User: The target is S-adenosylmethionine decarboxylase proenzyme from Kyanoviridae: MGKHYLLDLYGCEFEVLDNLEFLLQLLVDSALLCGATILNKCYHKFEPQGVTIILLLAESHISIHTVPEKGEAYVDVYTCSIVDPEISCLKIIDEIKPSRHNLRLFDR

The starting binder is a nanobody: QVQLVESGGGLVQAGGSLRLSCAASGFTLSRYSAAWYRQAPGKEREWVAAILNTGDLTKYADSVKGRFTISRDNAKNTVYLQMNSLKPEDTAVYYCYVGGFEDYWGQGTQVTVSA

Predicted complex (target, then binder):
């Protein structure tokens, strides 16, 4: 049984959404704050812009896909551990600073 | 040449204290966030505590809150875990993790808490 958060971010700054190093550190930090164990990382910086990151966690994953030209980002936080993935979502919102967001939770 | 080395483990009576150290070499620790994990025999590895690269934000597993304190000393390139009021269920191998663009794990240090 796990919790799956779908976090949609809007009105983000282009340079934030196009910064692989910033986003990768943010996802690592977010995983650590919710008590996850990171097993592997996969990422790609697209041309002319855009970042995709997927963190493989021991019991779950965190991912982000950005569309800098639209100021949008789409985040999945899934975990079947006892830690609270909402903390990860809040950290991501605080650091990316979207003008608005949509957060949906699904029990699985 | 790049490595994390844990130390400070050992045998201690219940109610006692230990201070674990995780010394980084070959890279600058202050650029990374760090965490401690532990693994008891027959159990899955368990997150214990984390400290972000900014140095001031910490988070703890419920089972150790109020007893354990994670800290870092960037001048010594070292992360610490102060463990107080130890219980037999704290017995495990403790692993240091440092993460960011790159990931590093230590080899582990054994902590044994006897009743």
């Amino acid at each position: 049984m796990g919790k799956h958060y779908l976090l949609d971010l809007y009105g983000c700054e282009f340079e934030v959404l196009d910064n692989l190093e910033f986003l990768l550190q943010l996802l690592v930090d977010s995983a650590l704050l919710c008590g996850a164990t990171i097993l592997n990382k996969c990422y790609h910086k697209f041309e002319p812009q855009g970042v995709t990151i997927i963190l493989l966690l021991a019991e779950s994953h965190i991912s982000i896909h950005t569309v800098p030209e639209k100021g949008e980002a789409y985040v999945d936080v899934y975990t079947c551990s006892i830690v609270d993935p909402e903390i990860s979502c809040l950290k991501i919102i605080d650091e990316i600073k979207p003008s608005r967001h949509n957060l949906r939770l699904f029990d699985r | 040449q790049v490595q994390l080395v844990e130390s400070g483990g050992g045998l201690v009576q219940a109610g006692g204290s230990l201070r674990l150290s995780c010394a980084a070499s070959g890279f600058t620790l202050s650029r990374y966030s760090a965490a401690w994990y532990r693994q008891a025999p027959g159990k899955e590895r368990e997150w214990v505590a984390a400290i972000l690269n900014t140095g001031d934000l910490t988070k703890y597993a419920d089972s150790v809150k109020g007893r354990f304190t994670i800290s870092r000393d960037n001048a010594k390139n070292t992360v610490y875990l102060q463990m107080n009021s130890l219980k037999p269920e704290d017995t495990a191998v403790y692993y240091c993790y440092v993460g960011g663009f790159e990931d590093y794990w230590g080899q582990g240090t054994q902590v044994t808490v006897s009743a």

Where do they meet?

Advisor: Every structure and effect here is predicted, and none comes from measurement. Numbering is sequential along each chain, with no antibody scheme.

The site centres on a target helix carrying Gln25, Asp29, Leu32 and Leu33. The binder's CDR1 reaches Asp29, CDR2 covers the leucines, and framework Trp47 and Tyr37 hydrogen-bond to the target backbone at Leu32 and Ala36. CDR3 spans the helix and a strand bearing target Lys41 and Tyr43.

User: In the binder, what affinity change is expected from lysine 59 to histidine with glycine 99 to aspartate? The lysine rests on target Leu33, and the glycine's backbone hydrogen-bonds to target Gln25.

Advisor: A large predicted decrease, so the starting design stays the baseline. His59 adds a hydrogen bond to target Leu33, and Asp99 meets target Val28 and forms a salt bridge with Lys41. However, hydrogen bonds to target Gln25, Leu32 and Lys41 disappear. A side chain at 99 may displace the loop.

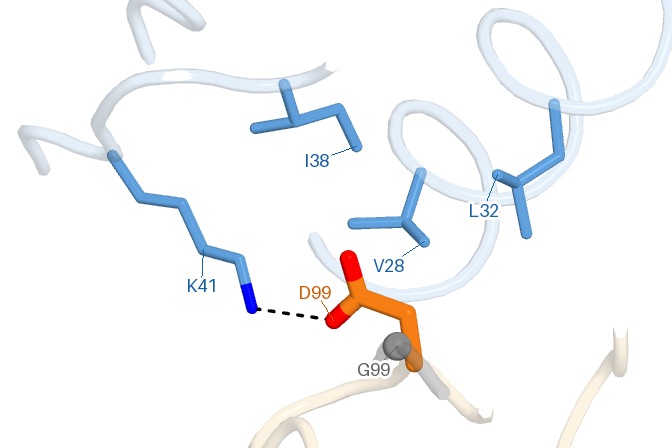
Glycine 99 to aspartate near target Val28, Leu32, Ile38 and Lys41, with the old residue gray, the new orange and the target blue. Throughout, dashed lines are the polar contacts of just the one model drawn; only those that persist from model to model count as bonds in the text.

User: Binder Gly100 bonds to target Lys41 through its backbone. Does glycine 99 to leucine with glycine 100 to aspartate weaken binding?

Advisor: Yes, predicted binding is far weaker. The mutant has no reliable placement, so its contacts are unknown. Crowding at 99 is plausible, but neither mutation is isolated.

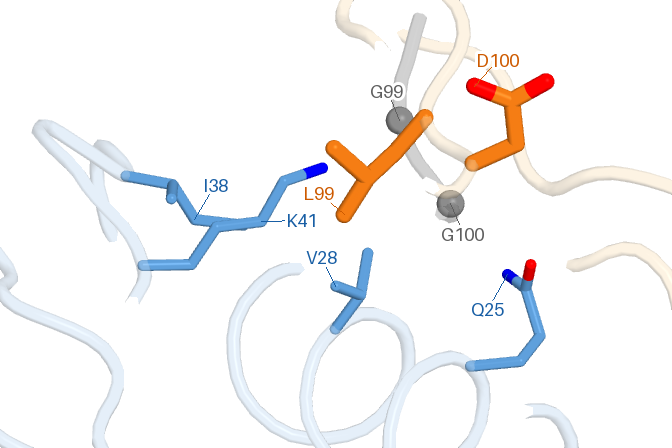
Glycine 99 to leucine and glycine 100 to aspartate, near target Gln25, Val28, Ile38 and Lys41.

User: Is complex formation favoured by lysine 59 to tryptophan with phenylalanine 101 to glutamine? The phenylalanine lies against target Glu21, Leu24 and Tyr43.

Advisor: It is disfavoured in the prediction. Trp59 gains target Ile87 and a hydrogen bond to Leu33, but Gln101 keeps only Leu24 of the ring's three partners. Lost packing may outweigh the gains.

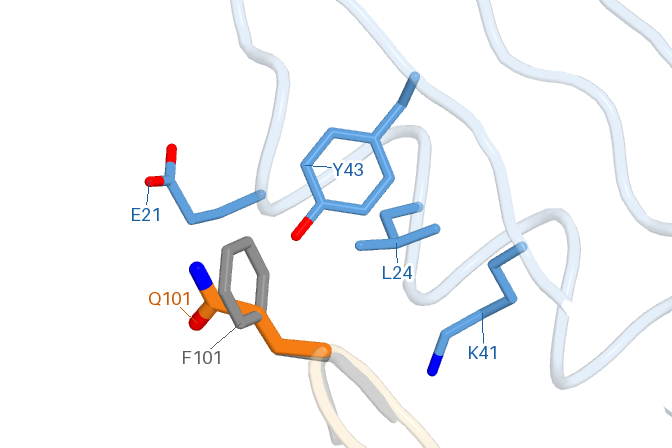
Phenylalanine 101 to glutamine, near target Glu21, Leu24, Lys41 and Tyr43.

User: What is expected from aspartate 56 to serine with phenylalanine 101 to leucine? The aspartate has no steady target partner.

Advisor: No affinity change to speak of is predicted, and the baseline stands. Ser56 also lacks a partner, while Leu101 keeps target Leu24 and the backbone bond to Lys41. Hydrophobic leucine may replace the ring better than glutamine does.

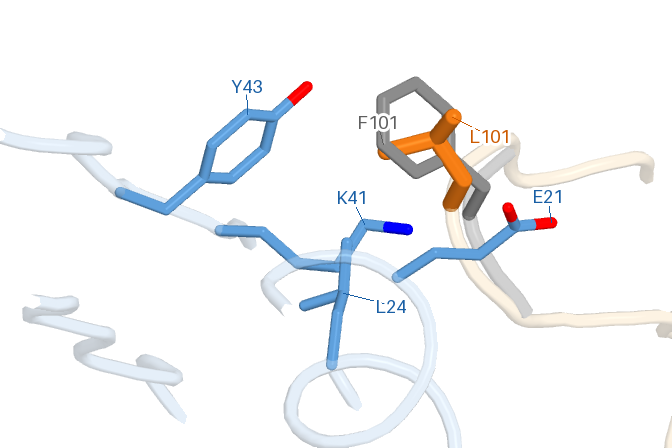
Phenylalanine 101 to leucine, near target Glu21, Leu24, Lys41 and Tyr43.

User: Binder Asn53 grazes target Asp29. Does asparagine 53 to lysine with phenylalanine 101 to leucine weaken binding?

Advisor: No, computed binding is about unchanged, and neither mutation is kept. Lys53 only brushes target Gln25 and Asp29, forming no salt bridge. Leu101 contacts target Glu21 and Leu24 and again seems tolerated.

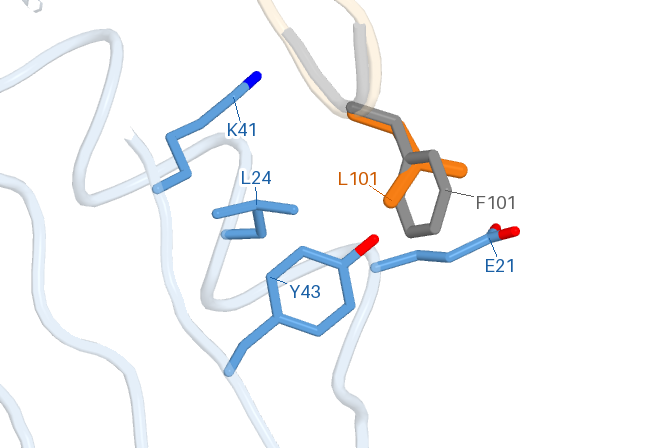
Phenylalanine 101 to leucine, beside target Glu21, Leu24, Lys41 and Tyr43.

User: Is the complex favoured by arginine 31 to proline with asparagine 53 to glutamine? The arginine only skims target Gln25.

Advisor: It is predicted to be favoured, and this mutant becomes the baseline. Pro31 still skims target Gln25, and Gln53 lightly touches target Gln25 and Asp29, so contacts do not explain the gain. Proline might stiffen CDR1, but either mutation could be responsible.

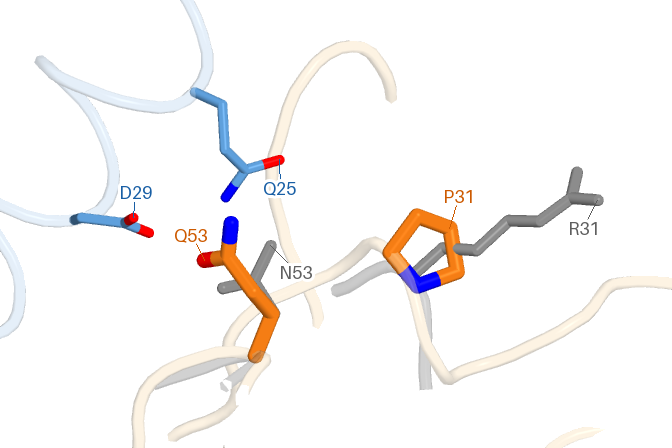
Asparagine 53 to glutamine and arginine 31 to proline, near target Gln25 and Asp29.

User: What affinity change is expected from serine 33 to alanine with threonine 54 to serine? Ser33 hydrogen-bonds to target Asp29, while Thr54 has no lasting contact.

Advisor: A predicted increase, and both join the baseline. Ala33 rests against target Asp29, and Ser54 stays uninvolved. Binder Gln53 now hydrogen-bonds to Asp29 and binder Tyr32 meets target Gln25, although binder Leu52 leaves Asp29 and Phe101 loses its backbone bond. The smaller alanine may let the loops settle differently against the helix.

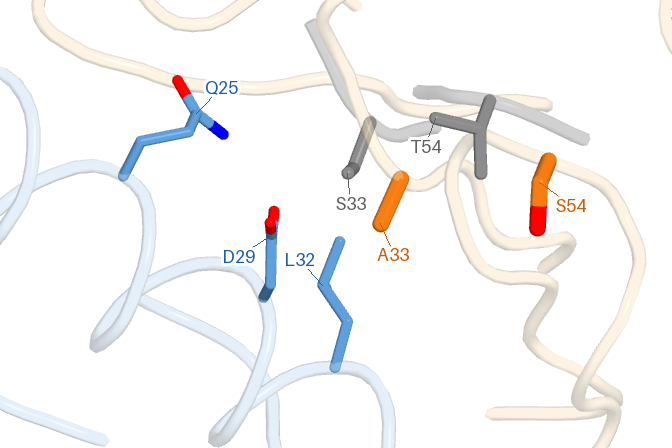
Serine 33 to alanine and threonine 54 to serine, near target Gln25, Asp29 and Leu32.

User: Does combining threonine 28 to serine, alanine 33 to serine and phenylalanine 101 to leucine weaken binding? The threonine has no steady partner, and the ring now also reaches target Leu20.

Advisor: Yes, modelled binding is weaker. Ser33 regains its bond to target Asp29, but binder Gln53 and Trp47 lose their hydrogen bonds. Leu101 recovers the backbone bond yet packs only against target Glu21. Serine may compete with Gln53 for the aspartate, though its effect is not isolated.

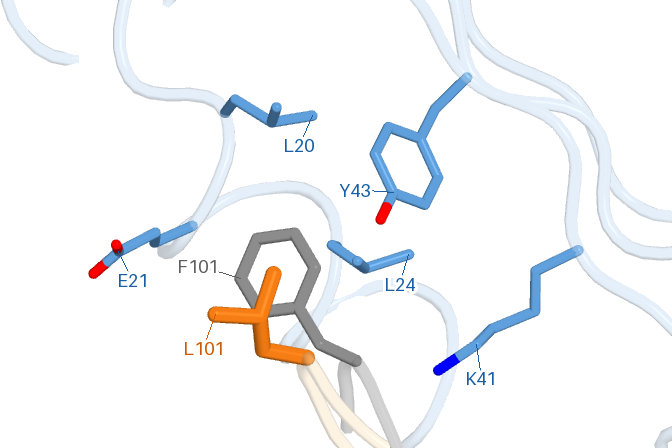
Phenylalanine 101 to leucine, near target Leu20, Glu21, Leu24, Lys41 and Tyr43.

User: What is expected from tyrosine 32 to alanine with leucine 57 to threonine? They contact target Gln25 and Leu33, respectively.

Advisor: Essentially no change in predicted affinity, so the baseline holds. Ala32 scarcely reaches Gln25, Thr57 keeps Leu33, and binder Leu52 returns to target Asp29. Neither larger side chain seems essential.

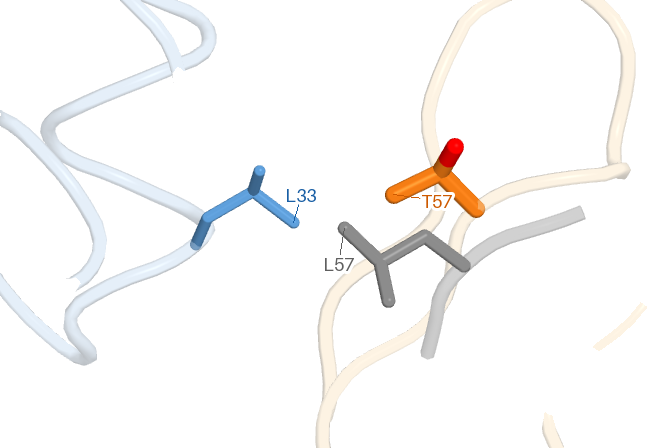
Leucine 57 to threonine, beside target Leu33.

User: Binder Ala50 sits against target Leu32, and binder Asp103 forms a salt bridge with target Lys41. Does alanine 50 to isoleucine with aspartate 103 to threonine weaken binding?

Advisor: Yes, greatly, in the prediction, and no dependable complex emerges. Isoleucine may crowd the helix, while threonine lacks the charge for the salt bridge. Either could account for the loss.

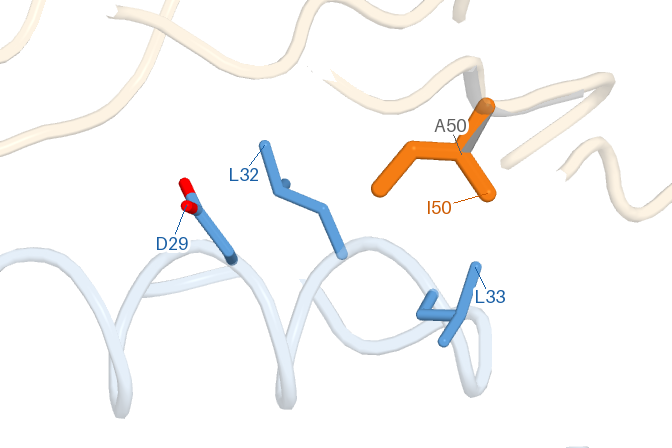
Alanine 50 to isoleucine, overlaid on the baseline pose near target Asp29, Leu32 and Leu33.

User: Is the complex favoured by tyrosine 97 to tryptophan with glutamate 102 to aspartate? The tyrosine lies on target Leu32, and the glutamate grazes target Lys41.

Advisor: It is predicted to be strongly disfavoured. Trp97 adds target Ile38 and Asp102 remains marginal, but binder Tyr32 and Ala33 lose their packing and Trp47 its hydrogen bond. The larger ring may push the binder away from the helix.

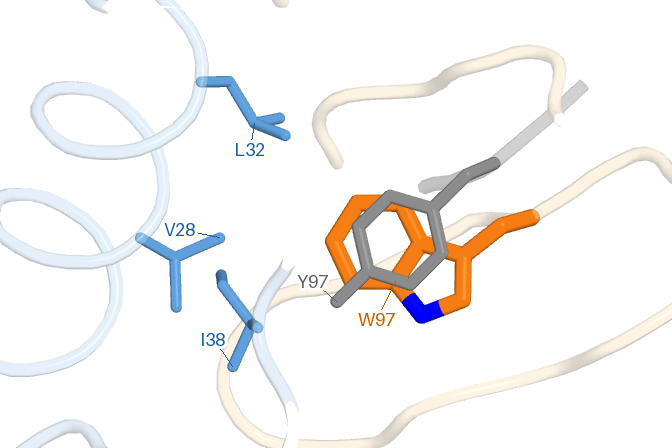
Tyrosine 97 to tryptophan, near target Val28, Leu32 and Ile38.

User: What affinity change is expected from alanine 33 to valine with glycine 99 to tryptophan? They currently meet target Asp29 and Gln25.

Advisor: A large computed decrease, with no trustworthy binding arrangement. Both mutations add bulk where the binder approaches the helix closely, so crowding is a likely cause.

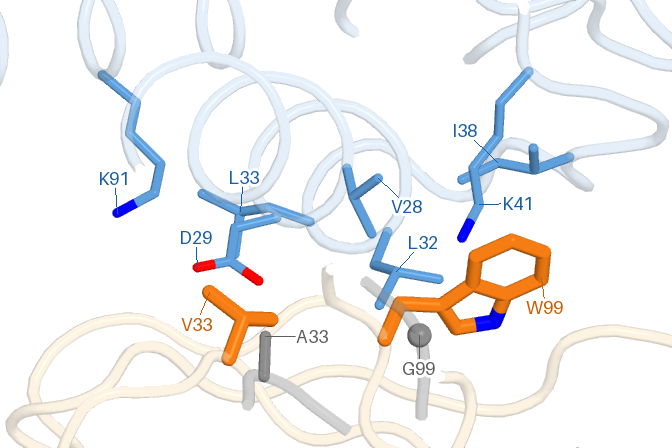
Glycine 99 to tryptophan and alanine 33 to valine, amid target residues including Val28, Asp29, Leu32 and Lys41.

User: Do alanine 50 to lysine, leucine 52 to phenylalanine and glycine 100 to tyrosine weaken binding? On the target, the alanine touches Leu32, the leucine Leu33 and Lys91, and the glycine Lys41.

Advisor: Yes, predicted binding is far weaker, and the placement is too uncertain to give contacts. All three residues grow, and lysine may bury a charge against a hydrophobic patch. Their effects cannot be separated.

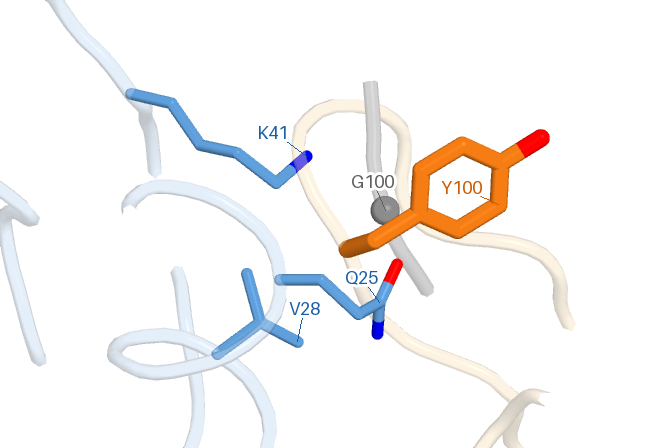
Glycine 100 to tyrosine, overlaid on the baseline pose near target Gln25, Val28 and Lys41.

User: Is the complex favoured by glutamine 53 to asparagine with phenylalanine 101 to leucine? The glutamine bonds to target Asp29, and the ring covers target Leu20, Glu21, Leu24 and Tyr43.

Advisor: It is disfavoured, as modelled. Asn53 has no steady contact, perhaps because it is one carbon shorter, and Leu101 keeps only Leu24 and Tyr43. Since leucine seems tolerated in earlier mutants, the lost hydrogen bond is a reasonable suspect.

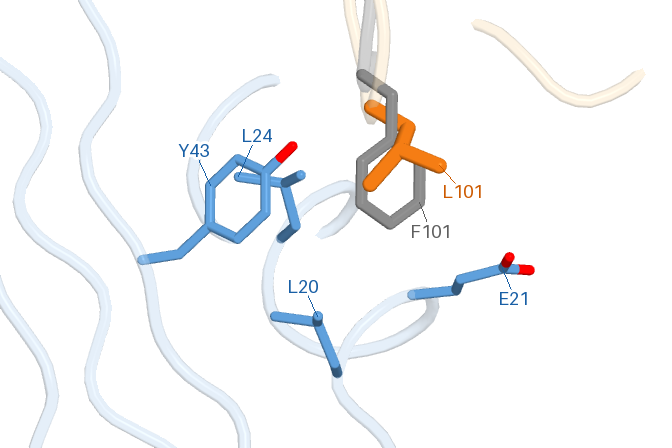
Phenylalanine 101 to leucine, near target Leu20, Glu21, Leu24 and Tyr43.

User: What is expected from tyrosine 97 to tryptophan, glycine 99 to valine and phenylalanine 101 to tyrosine? They engage target Leu32, Gln25 and the Leu24 patch, respectively.

Advisor: A large drop in predicted affinity, without a reliable pose. This fits limited room at 97 and 99, although the added hydroxyl at 101 could also contribute.

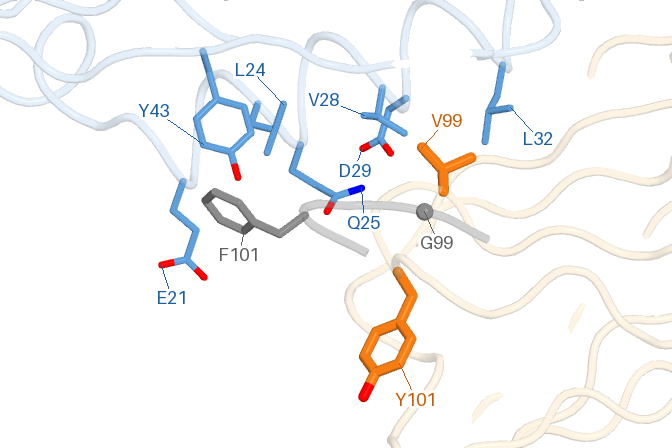
Phenylalanine 101 to tyrosine and glycine 99 to valine, overlaid on the baseline pose near target residues including Leu24, Gln25, Val28 and Tyr43.

User: Do alanine 33 to asparagine, phenylalanine 101 to asparagine and glutamate 102 to tyrosine weaken binding? The originals meet target Asp29, the Leu24 patch and, faintly, Lys41.

Advisor: Yes, much weaker binding is predicted, and the binder finds no convincing position. Asparagine may be too large at 33, or too small and polar to replace the ring at 101.

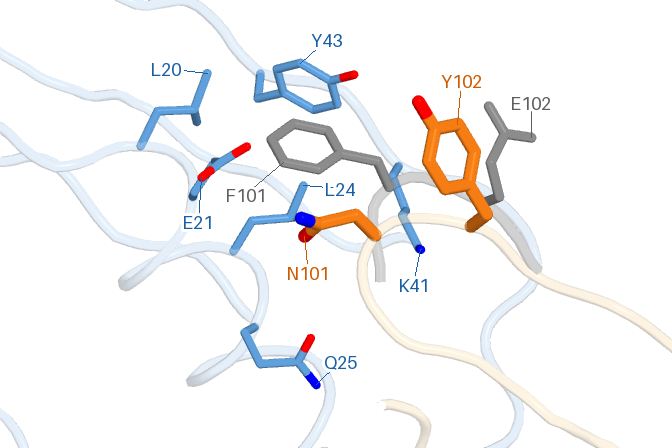
Phenylalanine 101 to asparagine and glutamate 102 to tyrosine, near target residues including Leu24, Lys41 and Tyr43.

User: Is the complex favoured by tyrosine 32 to alanine, tyrosine 97 to arginine and phenylalanine 101 to tyrosine? These rings cover target Gln25, Leu32 and the Leu24 patch.

Advisor: It is heavily disfavoured in the prediction. Ala32 and Arg97 only brush the target, and Tyr101 has no stable contact. Target Asp29 gains a bond to the backbone of binder Ala33 but loses the one to Gln53. Poorer hydrophobic packing by CDR3 is the likely cost.

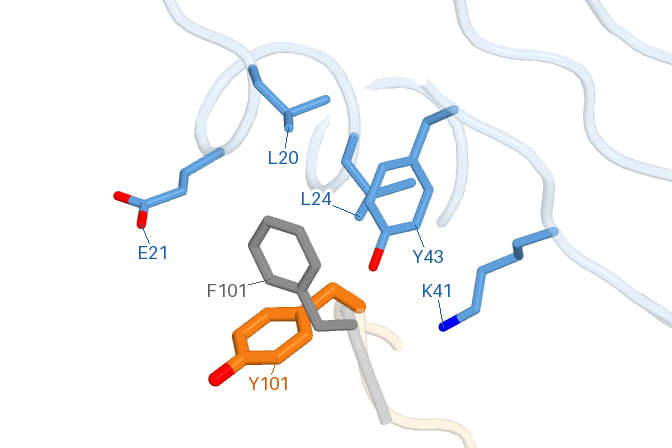
Phenylalanine 101 to tyrosine, near target Leu20, Glu21, Leu24, Lys41 and Tyr43.

User: What affinity change is expected from alanine 34 to valine, leucine 52 to serine and glycine 100 to aspartate? The alanine has no steady partner, the leucine touches target Leu33 and Lys91, and the glycine bonds to target Lys41.

Advisor: A predicted increase, and all three enter the baseline. Val34 makes no steady contact, Ser52 keeps Leu33, and Asp100 retains the backbone bond. Binder Ala33 gains a backbone bond to target Asp29, Gln53 a bond to target Lys91, and Ala50 contact with target Leu33, which binder Lys59 leaves. The smaller serine may let CDR2 approach more closely, and aspartate may suit the nearby positive charge, but no mutation earns sole credit.

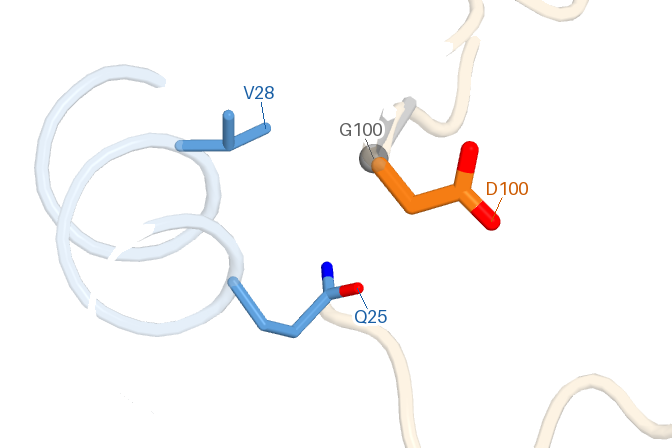
Glycine 100 to aspartate, near target Gln25 and Val28.

User: Which design is best overall?

Advisor: This latest baseline, which carries Pro31, Ala33, Val34, Ser52, Gln53, Ser54 and Asp100. It is predicted to bind far better than the start, with a confidently modelled interface.

Its sequence is: QVQLVESGGGLVQAGGSLRLSCAASGFTLSPYAVAWYRQAPGKEREWVAAISQSGDLTKYADSVKGRFTISRDNAKNTVYLQMNSLKPEDTAVYYCYVGDFEDYWGQGTQVTVSA

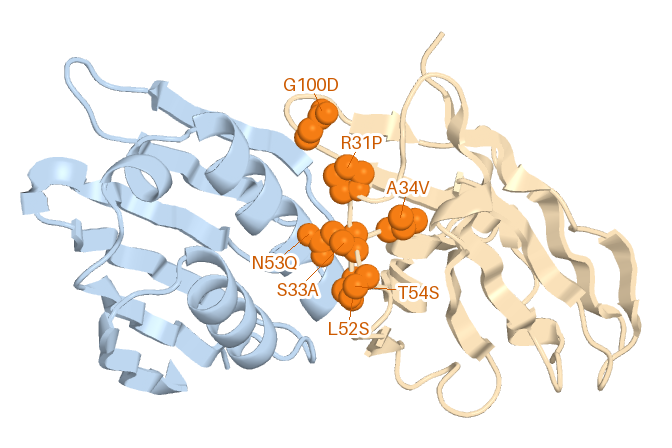
The whole final complex, with the target pale blue, the binder pale orange and side chains that differ from the start as orange spheres.

User: What does this target want from a binder?

Advisor: The predictions favour small residues facing the helix: alanine at binder positions 33 and 50, and glycine at 99. They also favour glutamine at 53, long enough to bridge target Asp29 and Lys91, alongside serine at 52.

For packing, they favour binder Tyr97 on target Leu32 and Phe101 on the patch around target Leu24, where leucine is sometimes tolerated. Binder Tyr37 and Trp47 hold the target backbone, while Asp103 and the backbone at 100 engage target Lys41. Binder positions 32 and 57 appear more forgiving.

Because the mutations come in groups, each preference is an inference. The predictions argue against any side chain at 99, bulk at 33 or 50, tryptophan or arginine at 97, and polar replacements at 101.